The starting design is a 91-residue minibinder that lays its first strand alongside a target strand and rests its second helix against a largely hydrophobic surface. The target is a LAGLIDADG homing endonuclease domain-containing protein from the Parcubacteria group. All structures and binding effects here are computed, not measured.

Target sequence: MWLLGLGLYIGEGTKTYENVRIINSDPNVVNLAIKWFKEICKVKNDNITITLHLYPDNDLKECIDFWMETTGLTLKNFRKTQLDRRKDKSTIRKRALPFGTAHINIICNGNKKYGVKLHRRLMGWINGVLSQS

Starting binder: DGYELKQEFIIEGVKDGKKYKLVLSTYLRGKKLKAKFKPYGKDEKFEKLAAELKKEFEEVFEKYKNNKLFNLIRLAFFFYVVKKFKSFLDN

Binder residues E8, I10 and E12 form backbone hydrogen bonds with target I23, R21 and N19. From the binder's second helix, L75, F78, F79 and V82 cover a patch that includes target L32, A33, W36 and F37. Farther along, binder K86 makes a salt bridge with target E18. Each mutant is built from, and compared with, the best design so far: the incumbent.

## I10T and A76V

What would you expect if we applied I10T and A76V to the binder?

Prediction: Expect stronger binding, probably. On the first strand, threonine keeps isoleucine's backbone hydrogen bond and contact with target R21. On the second helix, alanine only grazes target M123 and I126, whereas valine settles against I126. Binder F79 loses a backbone hydrogen bond to target Y114. Fuller hydrophobic packing may explain the gain, but the replacements arrive together, so neither gets sole credit. Both enter the incumbent.

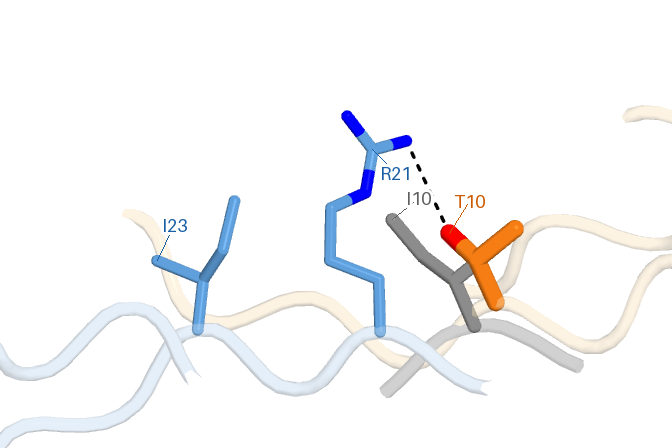
I10T beside target R21 and I23, with the old side chain gray, the new one orange and target residues blue. Each close-up shows one of several predicted models, with close polar atoms joined by dashes; only those that persist from model to model count as bonds in the text.

## D1G

If we swap in D1G, does the binder hold onto the target any differently?

Prediction: Not really; the modelled hold is about the same. Neither residue makes a lasting target contact from this terminal loop. Binder N71 picks up contact with target V29, without evident benefit. The incumbent stays.

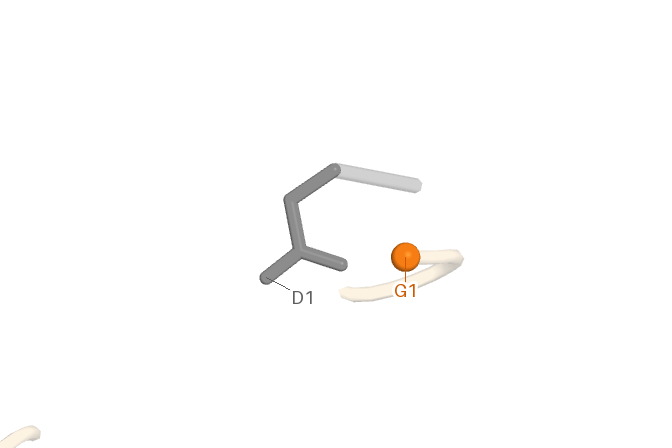
D1G, with no target residue near enough to draw.

## K86F

Can you determine whether binding rises after K86F?

Prediction: Yes, predicted binding rises. This second-helix position gives up its salt bridge to target E18 and a hydrogen bond to the backbone of target N111. In exchange, phenylalanine lies against target E18, C41, C108 and K112, while binder I11 moves its contact from target E18 to V20. Broader nonpolar packing seems to be worth more here than the charge pair. K86F is carried forward.

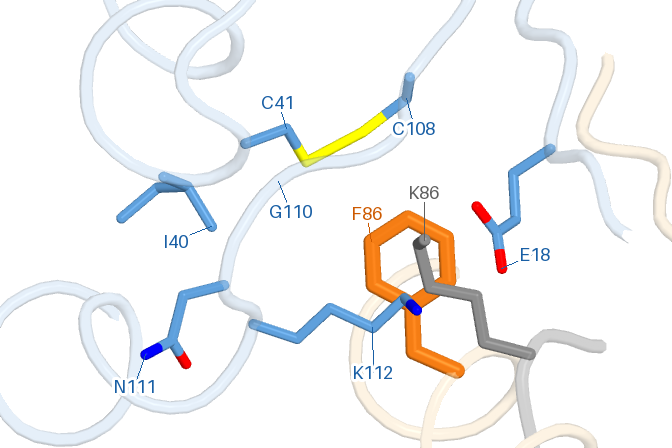
K86F among target E18, I40, C41, C108, N111 and K112.

## Q7L

Does Q7L make this binder stickier to the target?

Prediction: No, it is expected to be far less sticky. Glutamine on the first strand rests against target N24 and hydrogen-bonds to it, a bond that leucine's side chain cannot make. That loss is a plausible cause, although the mutant cannot be placed reliably enough to inspect its contacts. We keep Q7.

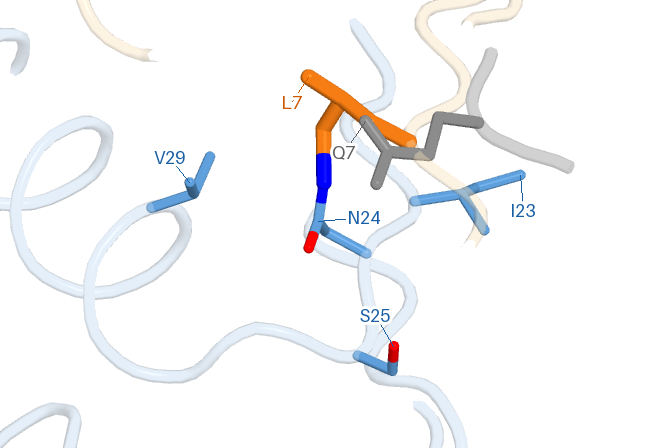
Q7L near target I23, N24, S25 and V29.

## F79L

What would you expect from the replacement F79L?

Prediction: Expect roughly unchanged binding. From the middle of the second helix, phenylalanine reaches target L32, A33, W36 and L122. Leucine meets target W36 and F37, suggesting that a smaller hydrophobic side chain can serve this patch too. The incumbent retains F79.

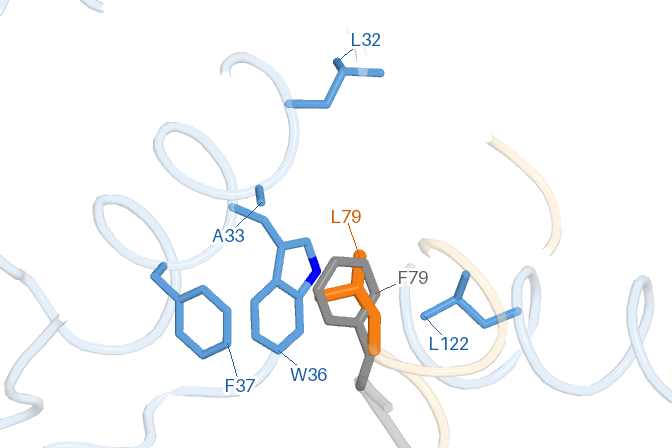
F79L with target L32, A33, W36, F37 and L122.

## K63V

With K63V swapped in, does the binder's hold change?

Prediction: Yes, it loses much of its predicted hold. Neither lysine nor valine steadily touches the target from this first-helix site, and binder D90 even gains contact with target K112, so the contacts do not explain the drop. Valine's branched side chain suits helices poorly, which might disturb the binder's own structure. K63 stays.

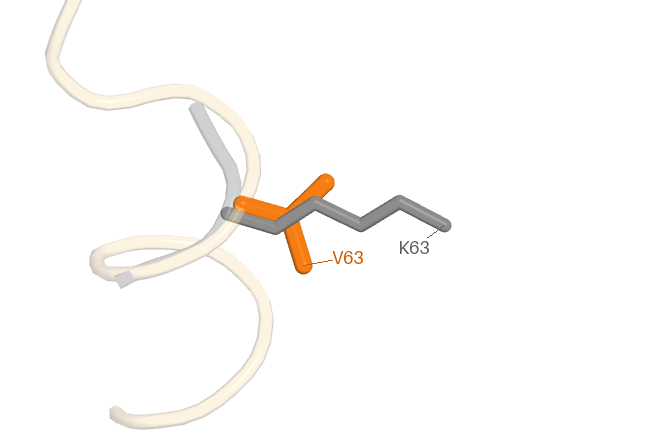
K63V, with the old binder overlaid on the new pose and no target residue within drawing range.

## I11T

Does binding rise after I11T?

Prediction: No, computed binding falls. Isoleucine on the first strand leans on target V20, while threonine only brushes target N19 and V20. Binder T10 also loses its packing against target R21, and binder V82 against target W36. A smaller, more polar side chain may seat this region less well. We keep I11.

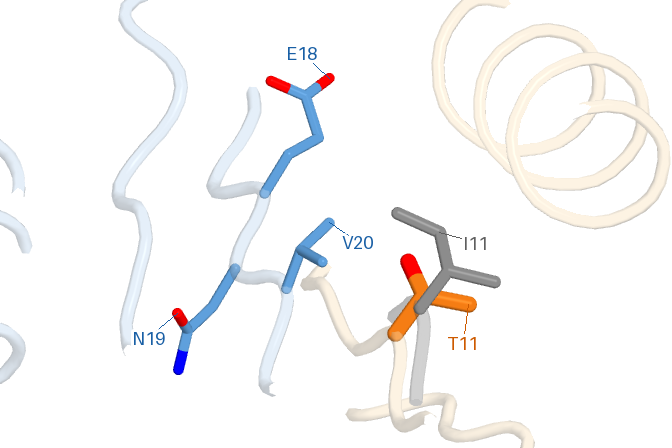
I11T opposite target E18, N19 and V20.

## I11H and K63F

Do I11H and K63F together make the binder stickier?

Prediction: No, it is predicted to be far less sticky. Histidine replaces the strand isoleucine that meets target V20, and phenylalanine replaces a first-helix lysine with no regular target partner. No dependable bound arrangement emerges. Both positions have already been sensitive to other replacements, so either or both could be responsible. The incumbent stands.

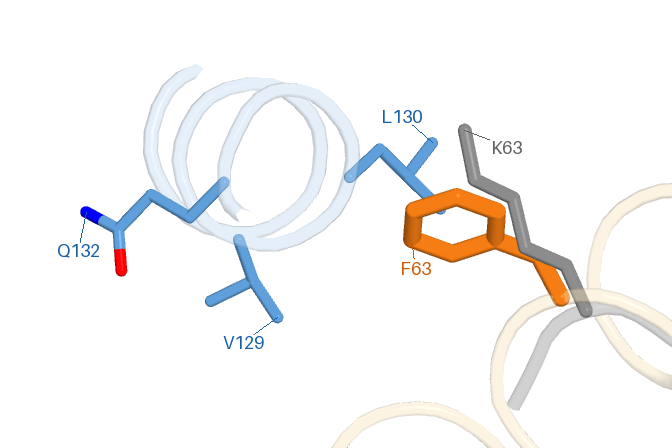
K63F, with the mutant overlaid on the earlier design's pose, near target V129, L130 and Q132.

## E4Y and Q7L

What would you expect if E4Y were applied along with Q7L?

Prediction: Expect much weaker binding, likely. In the incumbent's first strand, E4 skims target R93 and Q7 hydrogen-bonds to target N24. The mutant's position on the target is too uncertain to assign contacts. Q7L alone produces a large predicted loss, so it could account for this one, and tyrosine evidently fails to rescue it. Neither is kept.

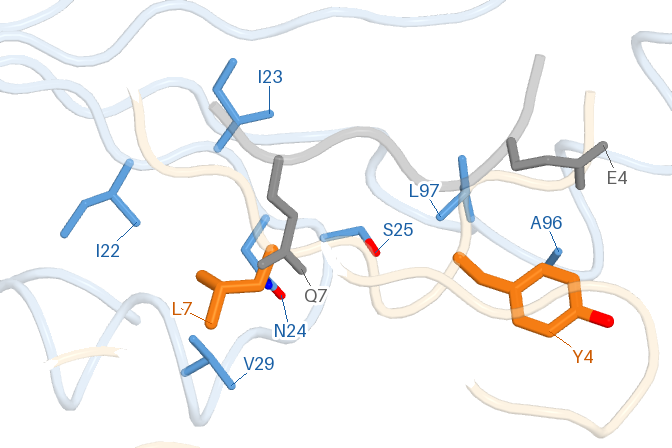
Q7L and E4Y with target I22, I23, N24, S25, V29, A96 and L97.

## L72E and V76A

If we swap in L72E and V76A, does the binder hold on any differently?

Prediction: Not really; the expected hold is much as before. Both sites lie on the second helix. Glutamate preserves leucine's contact with target W125 but brings negative charge near target D26. Alanine meets target W125 and I126, where valine meets L122, M123 and I126. The effects cannot be separated, but the result cautions against treating valine as essential. The incumbent keeps L72 and V76.

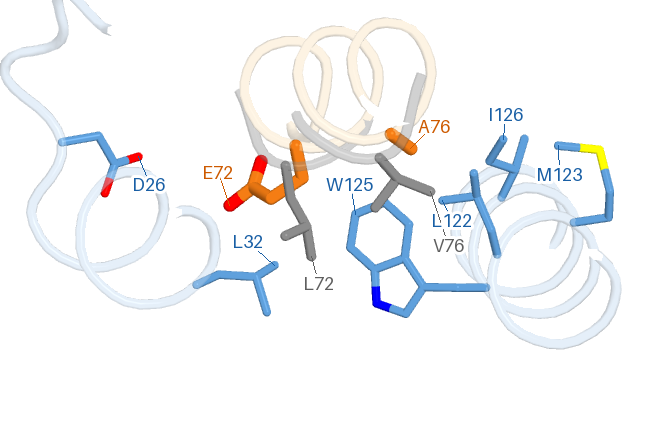
V76A and L72E with target D26, L32, L122, M123, W125 and I126.

## K6E

Can you tell whether binding rises after K6E?

Prediction: Yes, modelled binding rises. Lysine and glutamate alike only graze target I23 from the first strand, but the binder shifts its seating. Binder L5 gains contact with target I23, and binder F86 trades target C41 for I40. Binder I11 and V82 lose their contacts with target V20 and W36, respectively. The charge reversal may act indirectly, since no new contact of its own explains the gain. K6E joins the incumbent.

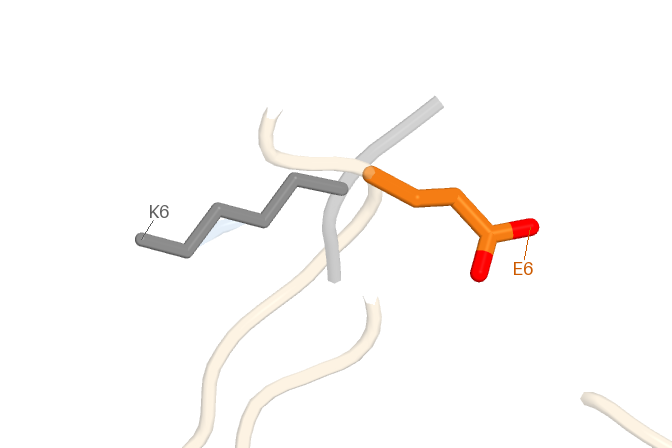
K6E, with no target residue close enough to show.

## L72K

Does L72K make the binder stickier?

Prediction: No, it is computed to be less sticky. Near the start of the second helix, leucine now only brushes target L32, whereas lysine reaches target V129. Binder I11 and F86 also regain target V20 and C41. These added contacts do not explain the loss, though placing lysine's charge by a hydrophobic surface may carry a cost. L72 stays.

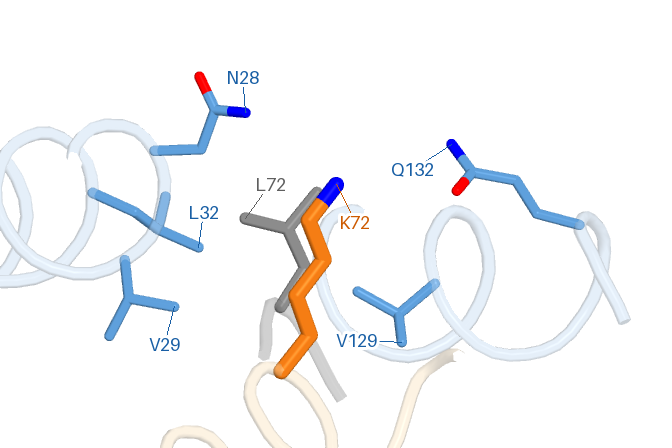
L72K near target N28, V29, L32, V129 and Q132.

## E4D and D90Q

What should we expect from E4D combined with D90Q?

Prediction: Expect about the same binding. On the first strand, the shorter acid switches its salt bridge from target R93 to target R86. At the end of the second helix, glutamine still touches target K112 but gives up aspartate's salt bridge. Binder F79 gains target L32, while binder Q7 loses packing against target N24. These exchanges may offset one another, and neither replacement is adopted.

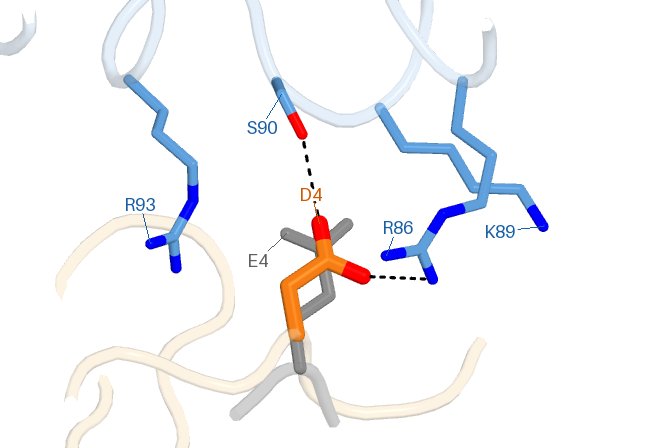
E4D with target R86, K89, S90 and R93.

## L28S

If we swap in L28S, is the hold any different?

Prediction: Not really; the computed hold is similar. Leucine on the second strand has no persistent target contact, and serine only skims target R93. Binder L5 gains a backbone hydrogen bond to that arginine, while binder Q7 loses packing against target N24. The incumbent is unchanged.

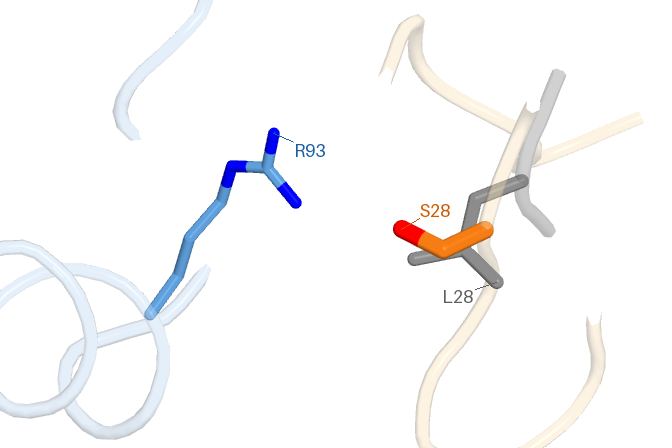
L28S beside target R93.

## L69G

Does binding rise after L69G?

Prediction: No, predicted binding stays flat. Glycine removes this loop's contacts with target V129 and Q132. Elsewhere the binder gains contacts with target V20, W36 and C41, while its F79 and F86 lose target F37 and I40. The loop contact appears dispensable, perhaps because other packing adjusts. We keep L69.

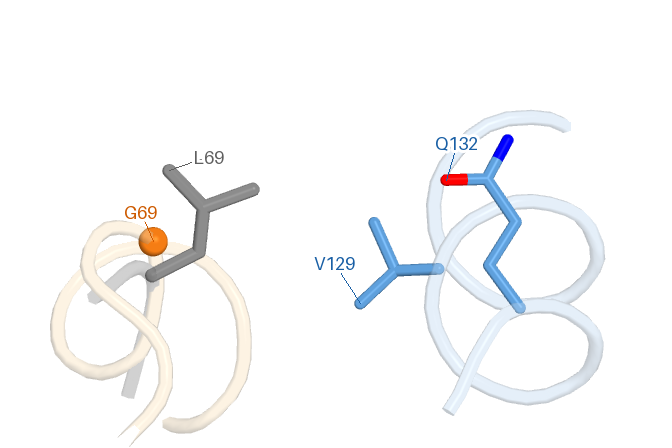
L69G near target V129 and Q132.

## T10E and N67T

Do T10E and N67T make this binder stickier?

Prediction: No, it is expected to be about equally sticky. Glutamate keeps the strand's backbone bond and packing with target R21 and adds a salt bridge. Loop position 67 has no stable target partner either way. Smaller packing contacts come and go elsewhere. The new charge pair may only repay the cost of taking its partners out of water. Neither replacement is retained.

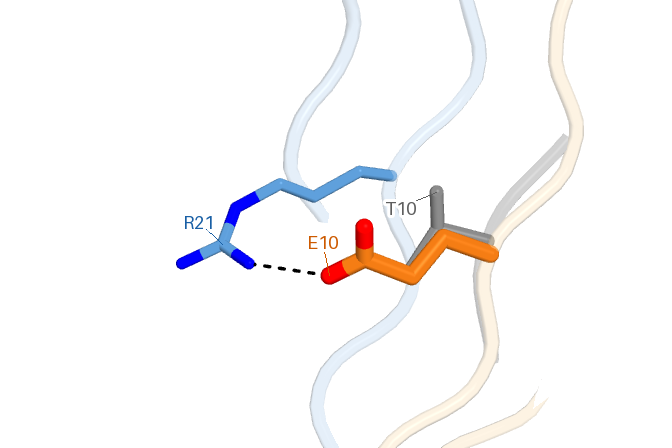
T10E opposite target R21.

## Y64I

What would you expect if Y64I were applied?

Prediction: Expect little change in binding. Tyrosine on the first helix rests on target L130, while isoleucine scarcely reaches target V129. Binder V76, Y80 and F86 gain target L122, M123 and C41, possibly making up for this and for packing lost at target N24 and I40. Y64 stays.

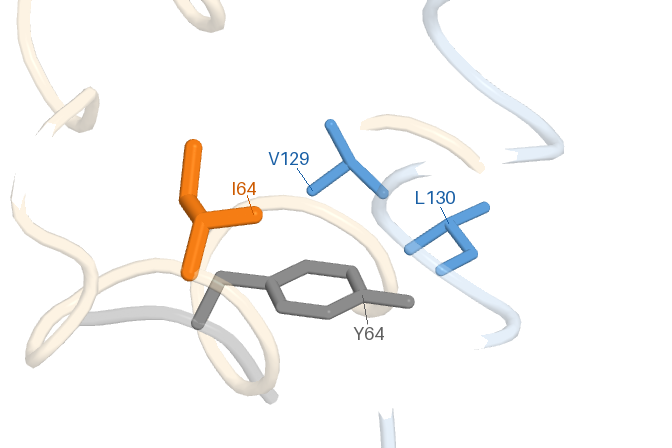
Y64I beside target V129 and L130.

## F86L

If we swap in F86L, does the binder hold on differently?

Prediction: Not really; the modelled hold is much the same. Phenylalanine on the second helix meets target E18, I40 and K112. With leucine, the binder shifts and this position meets target I10, T16 and Y17. The strand adjusts too, with binder E12 gaining a backbone hydrogen bond to target E18. An aromatic ring therefore seems optional here. The incumbent keeps F86.

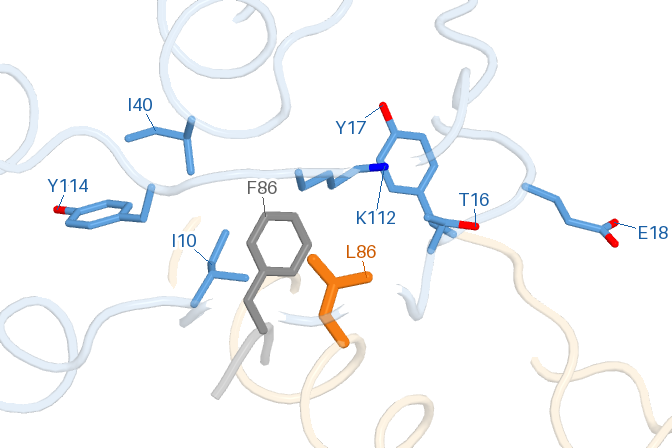
F86L among target I10, T16, Y17, E18, I40, K112 and Y114.

## What does this target want?

The best design overall carries K6E, I10T, A76V and K86F. It is predicted to bind far better than the start, and its interface is modelled with confidence.

Final binder: DGYELEQEFTIEGVKDGKKYKLVLSTYLRGKKLKAKFKPYGKDEKFEKLAAELKKEFEEVFEKYKNNKLFNLIRLVFFFYVVKKFFSFLDN

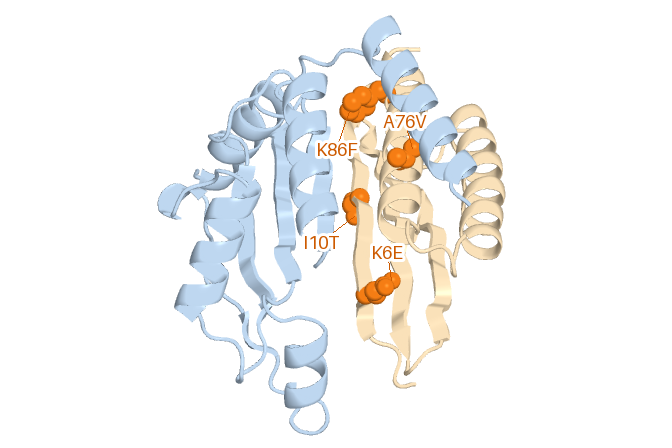
The final complex, with the target pale blue, the binder pale orange and side chains that differ from the start as orange spheres.

The predictions favor a binder strand whose positions 8, 10 and 12 pair through the backbone with target I23, R21 and N19. Position 10 accepts varied side chains. Binder position 7 fares better with glutamine, which bonds to target N24, position 6 with glutamate, and position 11 with hydrophobic isoleucine, although its target contact comes and goes.

They also favor a hydrophobic helix face, with binder L75, V76, F78, F79 and V82 covering the target surface around A33, W36, F37, W125 and I126. Binder position 86 prefers a sizeable nonpolar side chain to lysine, and leucine does about as well as phenylalanine both there and at 79. Mutants that add or rearrange salt bridges at binder positions 4, 10 and 90 bring no predicted gain.

The computed losses argue against leucine at binder position 7, threonine at 11, lysine at 72, valine at 63, and the combination of I11H and K63F. Binder K63 is worth preserving even though it has no steady partner on the target.